Side-chain swaps in a minibinder against a polymerase beta nucleotidyltransferase domain-containing protein

The target is a polymerase beta nucleotidyltransferase domain-containing protein from Euryarchaeota.

Target sequence: MDYRGVAAEFKEEILRDLGSEIEAIILYGSVARGEENRESDIDIFVLVKNKRGEIYDRISRIRTRTDLKHSTLISLFVVDEKEFKEYMKLGSPFLTKVLREGVLLYGNEEFRKICKSIA

Starting minibinder sequence: KMTALEKEVEKILEEFYSGKFKDIKTIIRRLIRALIEAIRQGNKKLVKIILRLMSDVLKYYKRNQ

Predicted structure:
């Protein structure tokens, strides 16, 4: 079982369904470090433009379908732009670690601008 | 690749998210049956997947009260 491959498939499905709403998708945790075992979650951070409406539900549907197909457990952390900026200004140790240690599966120009403005 | 139980859970997932169900209690009942069977099979990952889907279903129920 190739957990990085599952994360890549998840990223492709998310972008296909939600493309313009997605600003970043980052794989982190043990899979990103190459330290996973069969019991590991696949930890994925998703930055969306706006969490309103059904955006989370659509991401969760894709997560569940992917997990059924591959017998995996994707652990989602989904935030919108406003939350991300606020958490980073407050110095979130968790998000700092995700950005330092994570594998960037997707990032658009707005994501890169936000990261520069925080630095 | 998918077992018969995994295929049933996928059908429940698609029916729930497409809105093709008579009422939410039917979805919940089918998920409970699938959960019991997943436990009997010792399929720990499928148990967690079903519990996560049940959580999504319950959030829908609360929003549409």
């Amino acid at each position: 079982m190739d957990y990085r491959g599952v994360a890549a498939e998840f990223k492709e499905e998310i972008l296909r369904d939600l493309g313009s709403e997605i600003e970043a998708i980052i794989l982190y945790g043990s899979v990103a470090r190459g330290e996973e075992n069969r019991e590991s979650d696949i930890d994925i951070f998703v930055l969306v433009k706006n969490k309103r409406g059904e955006i989370y539900d659509r991401i969760s549907r894709i997560r569940t379908r992917t997990d059924l197909k591959h017998s995996t457990l994707i652990s989602l952390f989904v935030v919108d732009e406003k939350e991300f900026k606020e958490y980073m200004k407050l110095g979130s140790p968790f998000l700092t670690k995700v950005l330092r240690e994570g594998v960037l599966l997707y990032g658009n120009e707005e994501f890169r601008k936000i990261c520069k403005s925080i630095a | 690749k998918m077992t018969a139980l995994e295929k049933e859970v996928e059908k429940i997932l698609e029916e729930f998210y497409s809105g093709k169900f008579k009422d939410i209690k039917t979805i919940i009942r089918r998920l409970i049956r699938a959960l019991i069977e997943a436990i009997r099979q010792g399929n720990k990952k499928l148990v967690k997947i079903i519990l996560r889907l049940m959580s999504d279903v319950l959030k829908y129920y609360k929003r549409n009260q």

All structures and effects on binding described here come from computation, and none has been measured.

The first mutant has tyrosine in place of binder Arg63, in helix 3, and is expected to be a weaker binder than the starting design. The arginine only grazes target Asp57, and the tyrosine makes no lasting contact, so a loose charge attraction may be lost. The starting design remains the parent sequence, the best design so far, from which each mutant is made and against which it is judged.

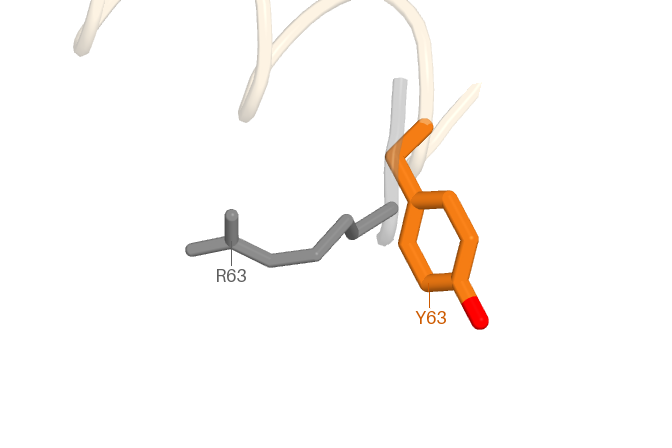
Tyrosine (orange) in place of binder Arg63 (gray), with the old binder laid onto the new pose; target residues, blue in other close-ups, are too distant to be drawn. In every panel, a dashed line is a polar contact in that particular model; the description keeps to bonds found in a majority of the models.

Alanine in place of binder Lys45, in helix 3, is expected to hurt greatly. The lysine hydrogen-bonds to target Tyr3 and to the backbone of target Arg38 and Ser71, and it rests against target Leu73. The mutant cannot be placed reliably on the target, perhaps because a methyl group is too short to reach this patch.

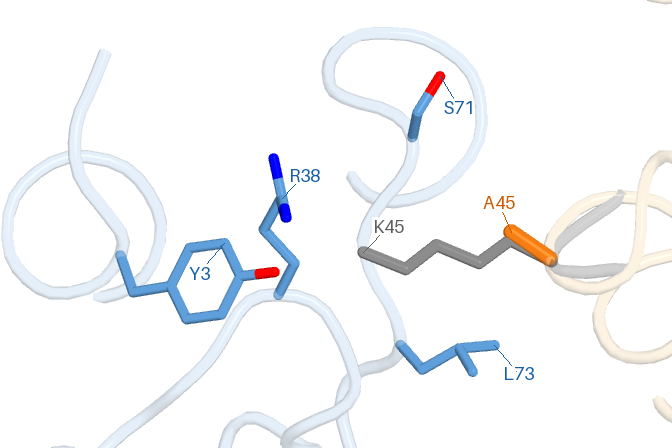
Alanine in place of binder Lys45, with target Tyr3, Arg38, Ser71 and Leu73.

With glutamine in place of Arg52, in the binder's helix 3, predicted binding is about the same. Glutamine still packs against target Arg63 but gives up a salt bridge to target Asp67 and a hydrogen bond to the backbone of target Ile74. Removing a positive charge from beside target Arg63 may offset those losses. The swap is not kept.

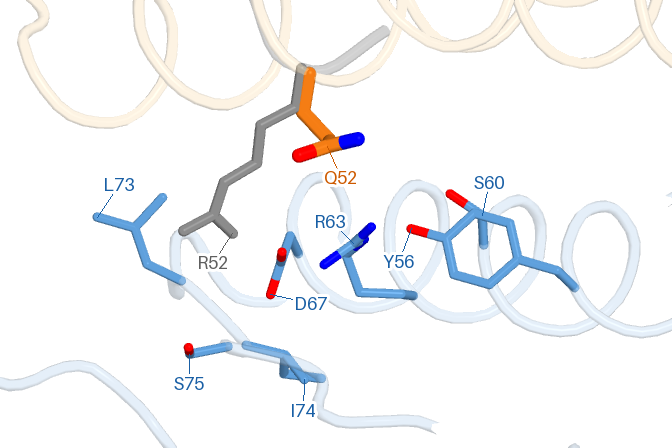
Glutamine in place of binder Arg52, with target residues including Arg63, Asp67 and Ile74.

Aspartate in place of binder Tyr17, in helix 1, is expected to make little difference. Tyrosine lies against target Asp57 and Arg61, whereas aspartate touches target Arg61 and forms salt bridges with it and Arg65. Binder Phe16 also meets target Arg61, but binder Glu14 loses its salt bridge to that residue. The gains and losses appear to cancel, and Tyr17 stays.

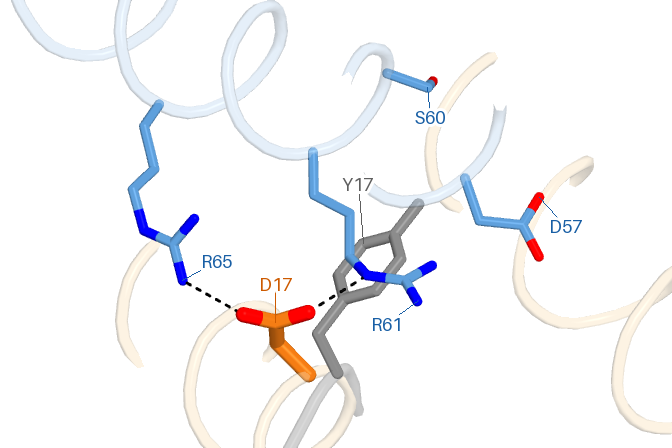
Aspartate in place of binder Tyr17, with target Asp57, Ser60, Arg61 and Arg65.

The mutant with leucine in place of Ile49, in helix 3, is expected to be a weaker binder. Both side chains contact target Asp67 and Leu68, and leucine also reaches target Thr64, so the contacts do not explain the decline. Isoleucine is retained.

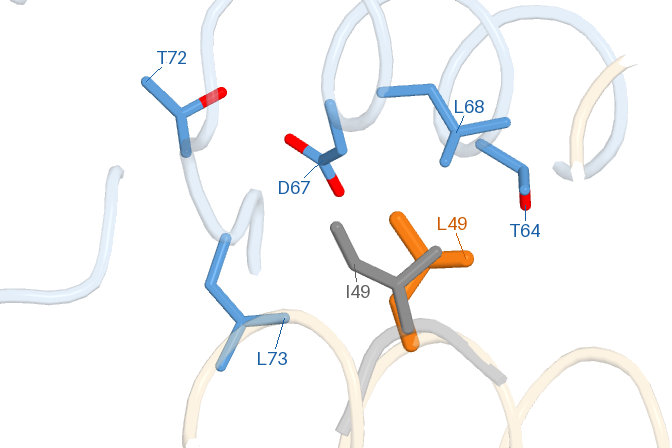
Leucine in place of binder Ile49, with target residues including Thr64, Asp67 and Leu68.

Glutamate in place of binder Asp56, in helix 3, is expected to help. The local contacts do not show why, since the longer side chain loses a hydrogen bond to target Ser60 and brings its negative charge near target Asp57. New packing between binder Leu13 and target Arg61 may contribute. This mutant becomes the parent sequence.

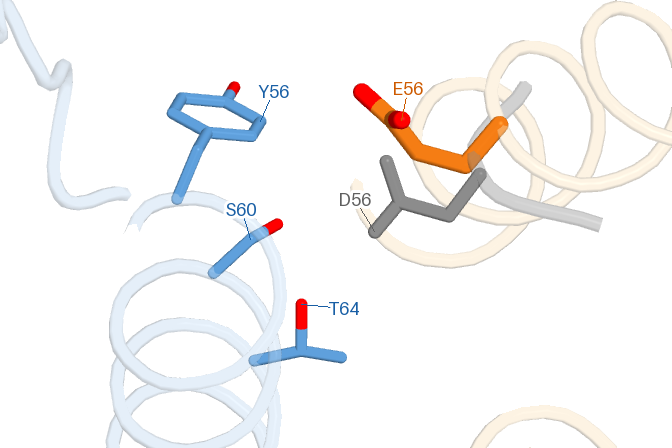
Glutamate in place of binder Asp56, with target Tyr56, Ser60 and Thr64.

Phenylalanine in place of binder Tyr17 leaves expected binding essentially unchanged. Either ring lies against target Asp57 and Arg61, which suggests that the tyrosine hydroxyl adds little. The parent sequence keeps tyrosine.

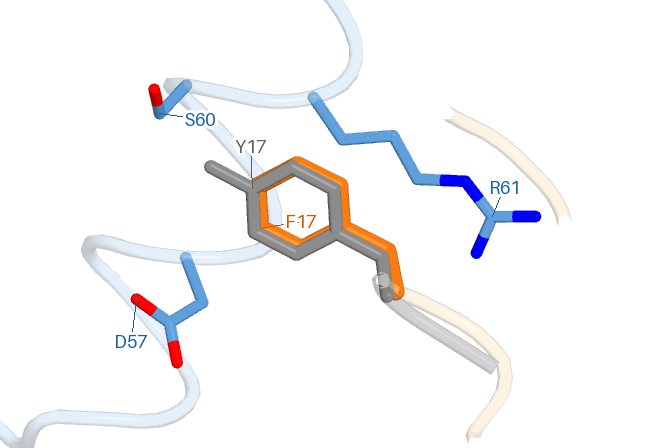
Phenylalanine in place of binder Tyr17, with target Asp57, Ser60 and Arg61.

Tyrosine in place of binder Glu10, in helix 1, is expected neither to help nor to hurt. Glutamate only brushes target Arg65 and Leu68, while tyrosine packs against both, and binder Met2 gains contact with target Leu68. The extra packing brings no evident predicted benefit, and the swap is dropped.

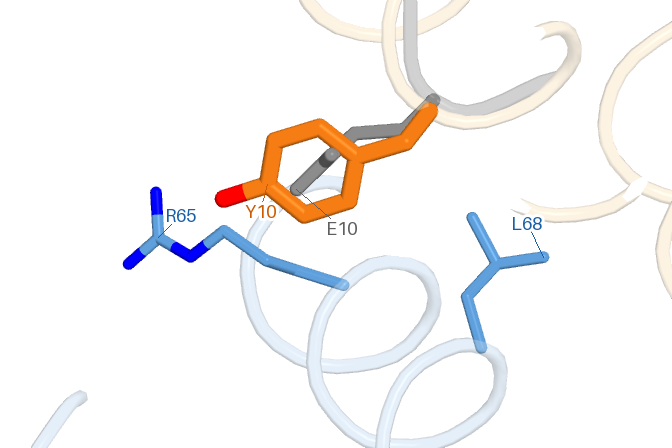
Tyrosine in place of binder Glu10, with target Arg65 and Leu68.

A mutant combining tryptophan in place of Tyr17, phenylalanine in place of Lys45 and glycine in place of Arg52 is expected to be a much weaker binder. It yields no dependable model of the complex, so its contacts are unknown. The new residues cannot supply the side-chain hydrogen bonds of binder Lys45 and Arg52, and glycine tends to destabilize helices, but no single swap can be blamed. None is carried forward.

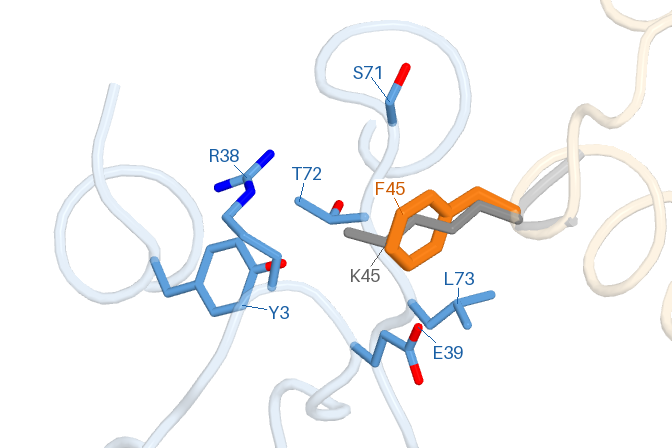
Phenylalanine in place of binder Lys45, laid onto the parent's pose, with target residues including Tyr3, Arg38, Ser71 and Leu73.

With isoleucine in place of Lys45, the design is expected to be a stronger binder. The lysine's hydrogen bonds give way to packing along the target loop of Ser71, Thr72 and Leu73, while binder Leu13 loses contact with target Arg61. Taken with the alanine result, this suggests that covering the loop matters more than hydrogen bonding to it. Ile45 joins Glu56 in the parent sequence.

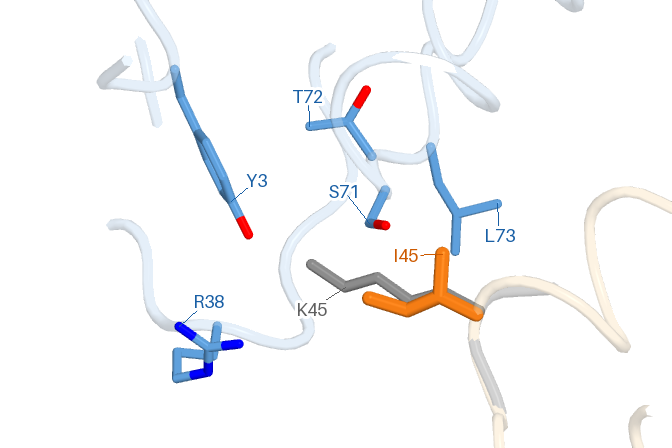
Isoleucine in place of binder Lys45, with target Tyr3, Arg38, Ser71, Thr72 and Leu73.

Leucine in place of binder Glu10 is expected to help. It settles against target Arg65 and Leu68, which glutamate scarcely reaches, plausibly matching the nonpolar surface of a leucine and an arginine's carbon chain. Tyrosine touches the same residues without benefit in an earlier parent sequence, so shape or context may also matter. Leu10 is carried forward.

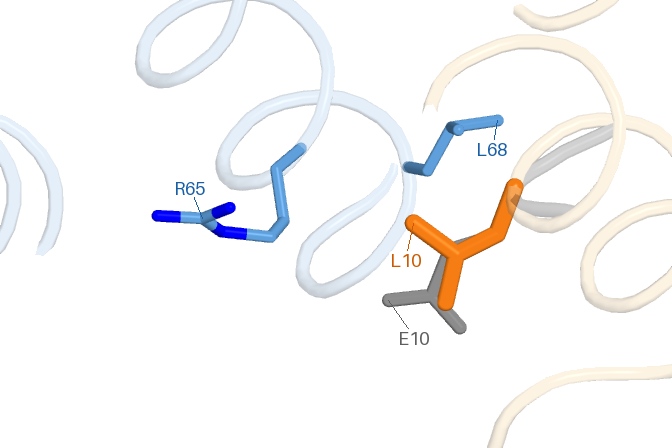
Leucine in place of binder Glu10, with target Arg65 and Leu68.

Glutamine in place of Glu14, in helix 1, is expected to give a much weaker binder. Glutamate forms salt bridges with target Arg61 and Arg65, whereas glutamine holds no steady contact, and renewed packing of binder Leu13 against target Arg61 does not compensate. Because the two side chains are nearly the same size, the lost charge is the likely cause. Glu14 stays.

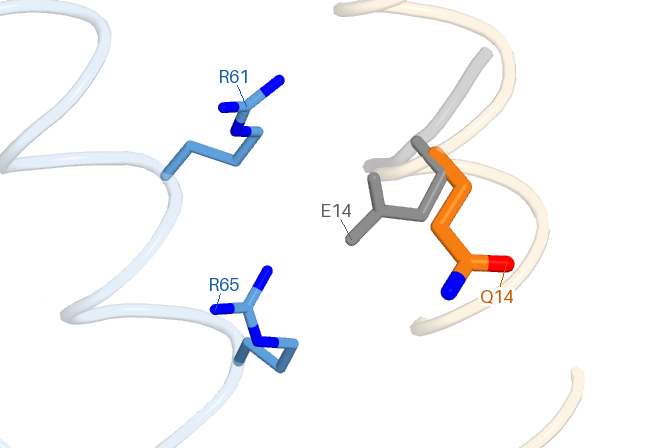
Glutamine in place of binder Glu14, with target Arg61 and Arg65.

Tryptophan in place of binder Lys48, in helix 3, is expected to hurt. Both residues lean on target Leu73, as does binder Ile45 in this mutant, so the contacts leave the result unexplained. The parent sequence keeps lysine.

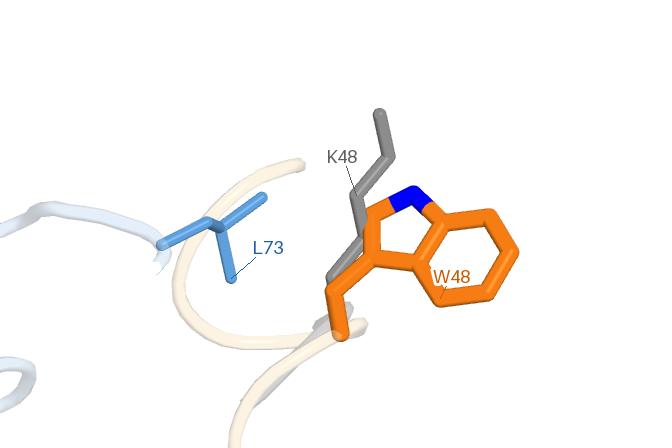
Tryptophan in place of binder Lys48, with target Leu73.

The mutant carrying tryptophan in place of Glu14 is expected to be a far weaker binder. The salt bridges to target Arg61 and Arg65 disappear and the ring finds no stable partner, although binder Leu13 again meets target Arg61. Bulk appears to be no substitute for negative charge here, and the swap is discarded.

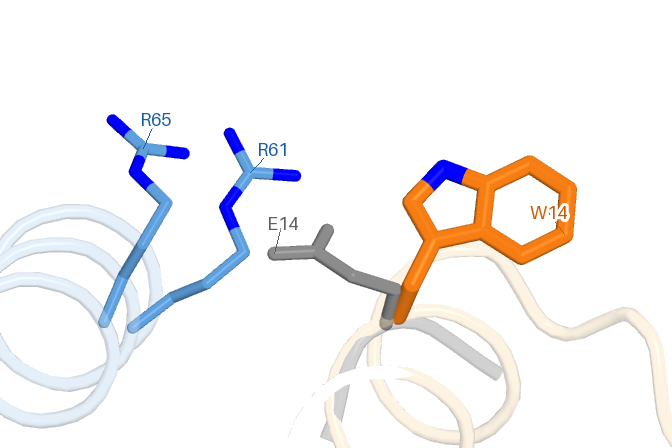
Tryptophan in place of binder Glu14, with target Arg61 and Arg65.

Together, serine in place of Lys1, glutamate in place of Phe21 and alanine in place of Lys59 are expected to make a stronger binder. Binder positions 1 and 21 lie in loops and 59 in helix 3, and none holds a contact with the target before or after. Elsewhere, binder Glu56 leaves the like charge of target Asp57, hydrogen-bonds to target Ser60 and forms a salt bridge with target Arg63. The binder's own Arg63 now pairs with target Asp57. The benefit therefore seems indirect and cannot be assigned to one swap. All three enter the parent sequence.

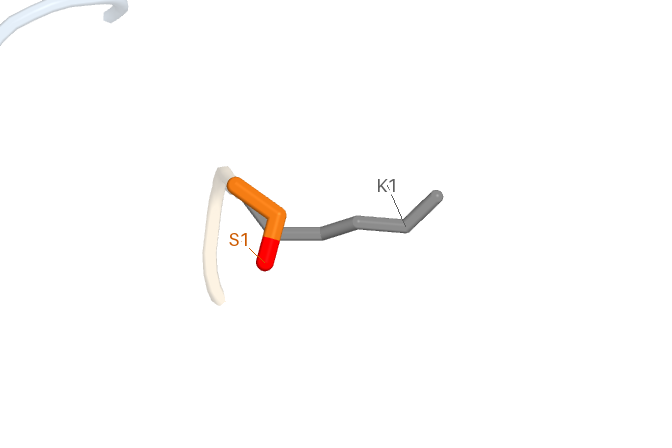
Serine in place of binder Lys1, with no target residue near enough to be drawn.

Tryptophan in place of binder Ser18, tyrosine in place of Ile45 and glutamate in place of Arg52 are jointly expected to hurt severely. In the parent sequence, Ser18 in helix 1 just skims target Arg61, Ile45 covers the target loop and Arg52 pairs with target Asp67. The mutant has no trustworthy bound arrangement. Crowding by the rings or repulsion between glutamate and target Asp67 could contribute, but the effects cannot be separated, and none of the swaps is kept.

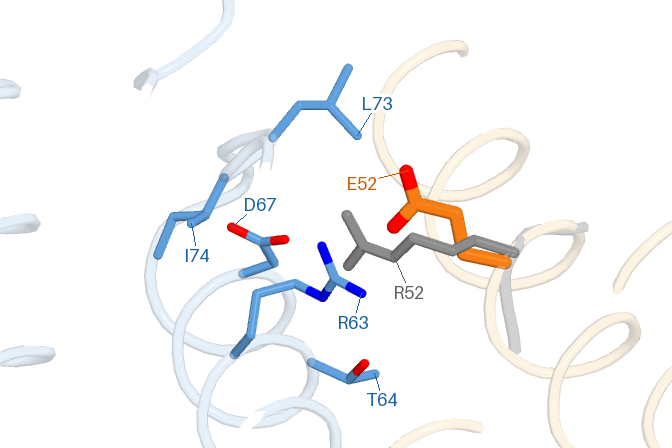
Glutamate in place of binder Arg52, laid onto the parent's pose, with target residues including Arg63, Asp67 and Ile74.

With aspartate in place of Arg52, the mutant is expected to be a weaker binder. Aspartate keeps none of the arginine's contacts with target Arg63, Asp67 and Ile74, and binder Glu56 trades its hydrogen bond to target Ser60 for packing against target Tyr56. Since glutamine is tolerated here, the cost may come from aspartate's short reach or its negative charge near target Asp67. Arg52 is retained.

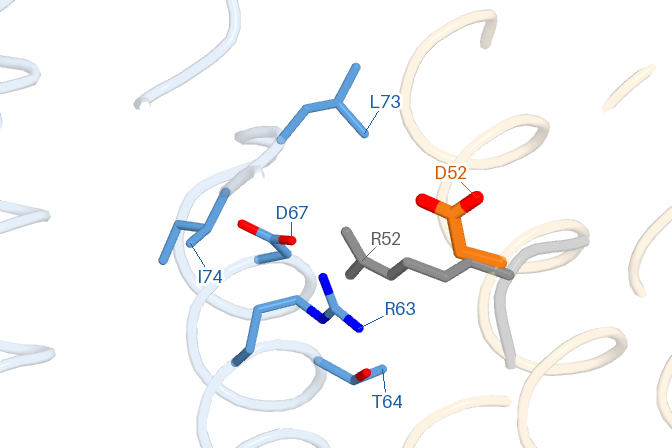
Aspartate in place of binder Arg52, with target Arg63, Thr64, Asp67, Leu73 and Ile74.

The best design overall differs from the start by Ser1, Leu10, Glu21, Ile45, Glu56 and Ala59. It is expected to be a much stronger binder than the starting design, and its interface is modelled with confidence.

Final minibinder sequence: SMTALEKEVLKILEEFYSGKEKDIKTIIRRLIRALIEAIRQGNKILVKIILRLMSEVLAYYKRNQ

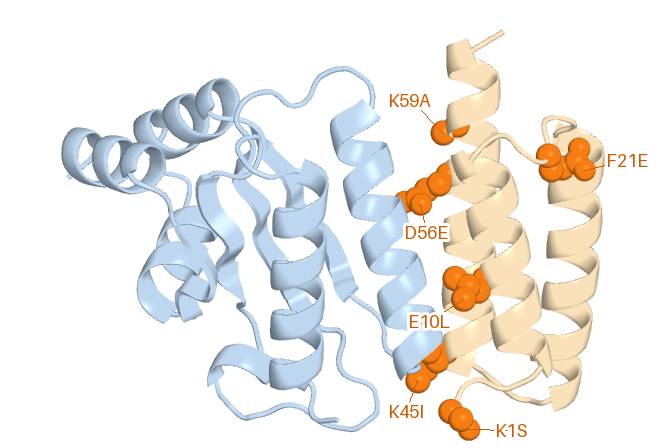
The whole final complex, with the target pale blue, the binder pale orange and the side chains that differ from the start as orange spheres.

The predictions favor a binder that sets helices 1 and 3 against the target helix spanning Tyr56 to Lys69 and the loop after it. On binder helix 1, the clearest preference is a negative charge at position 14, facing target Arg61 and Arg65. Beside it, nonpolar Val9, Leu10 and Leu13, with Met2 from the preceding loop, cover target Thr64, Arg65, Leu68 and Lys69, while binder Glu6 hydrogen-bonds to target Ser71. Of these supporting positions, only 10 is tested. Binder position 17 accepts tyrosine, phenylalanine or aspartate.

On binder helix 3, the predictions favor isoleucine at 45 against target Ser71 to Leu73, lysine over tryptophan at 48, isoleucine over leucine at 49, and a long polar side chain, arginine or glutamine, at 52. Binder Glu56 and Arg63 complement the charges of target Arg63 and Asp57, respectively. The swaps to avoid are those that neutralize binder position 14, shrink 45 to alanine, put aspartate at 52 or put tyrosine at 63. Aromatic rings at 45 are also suspect, although they appear only alongside other swaps.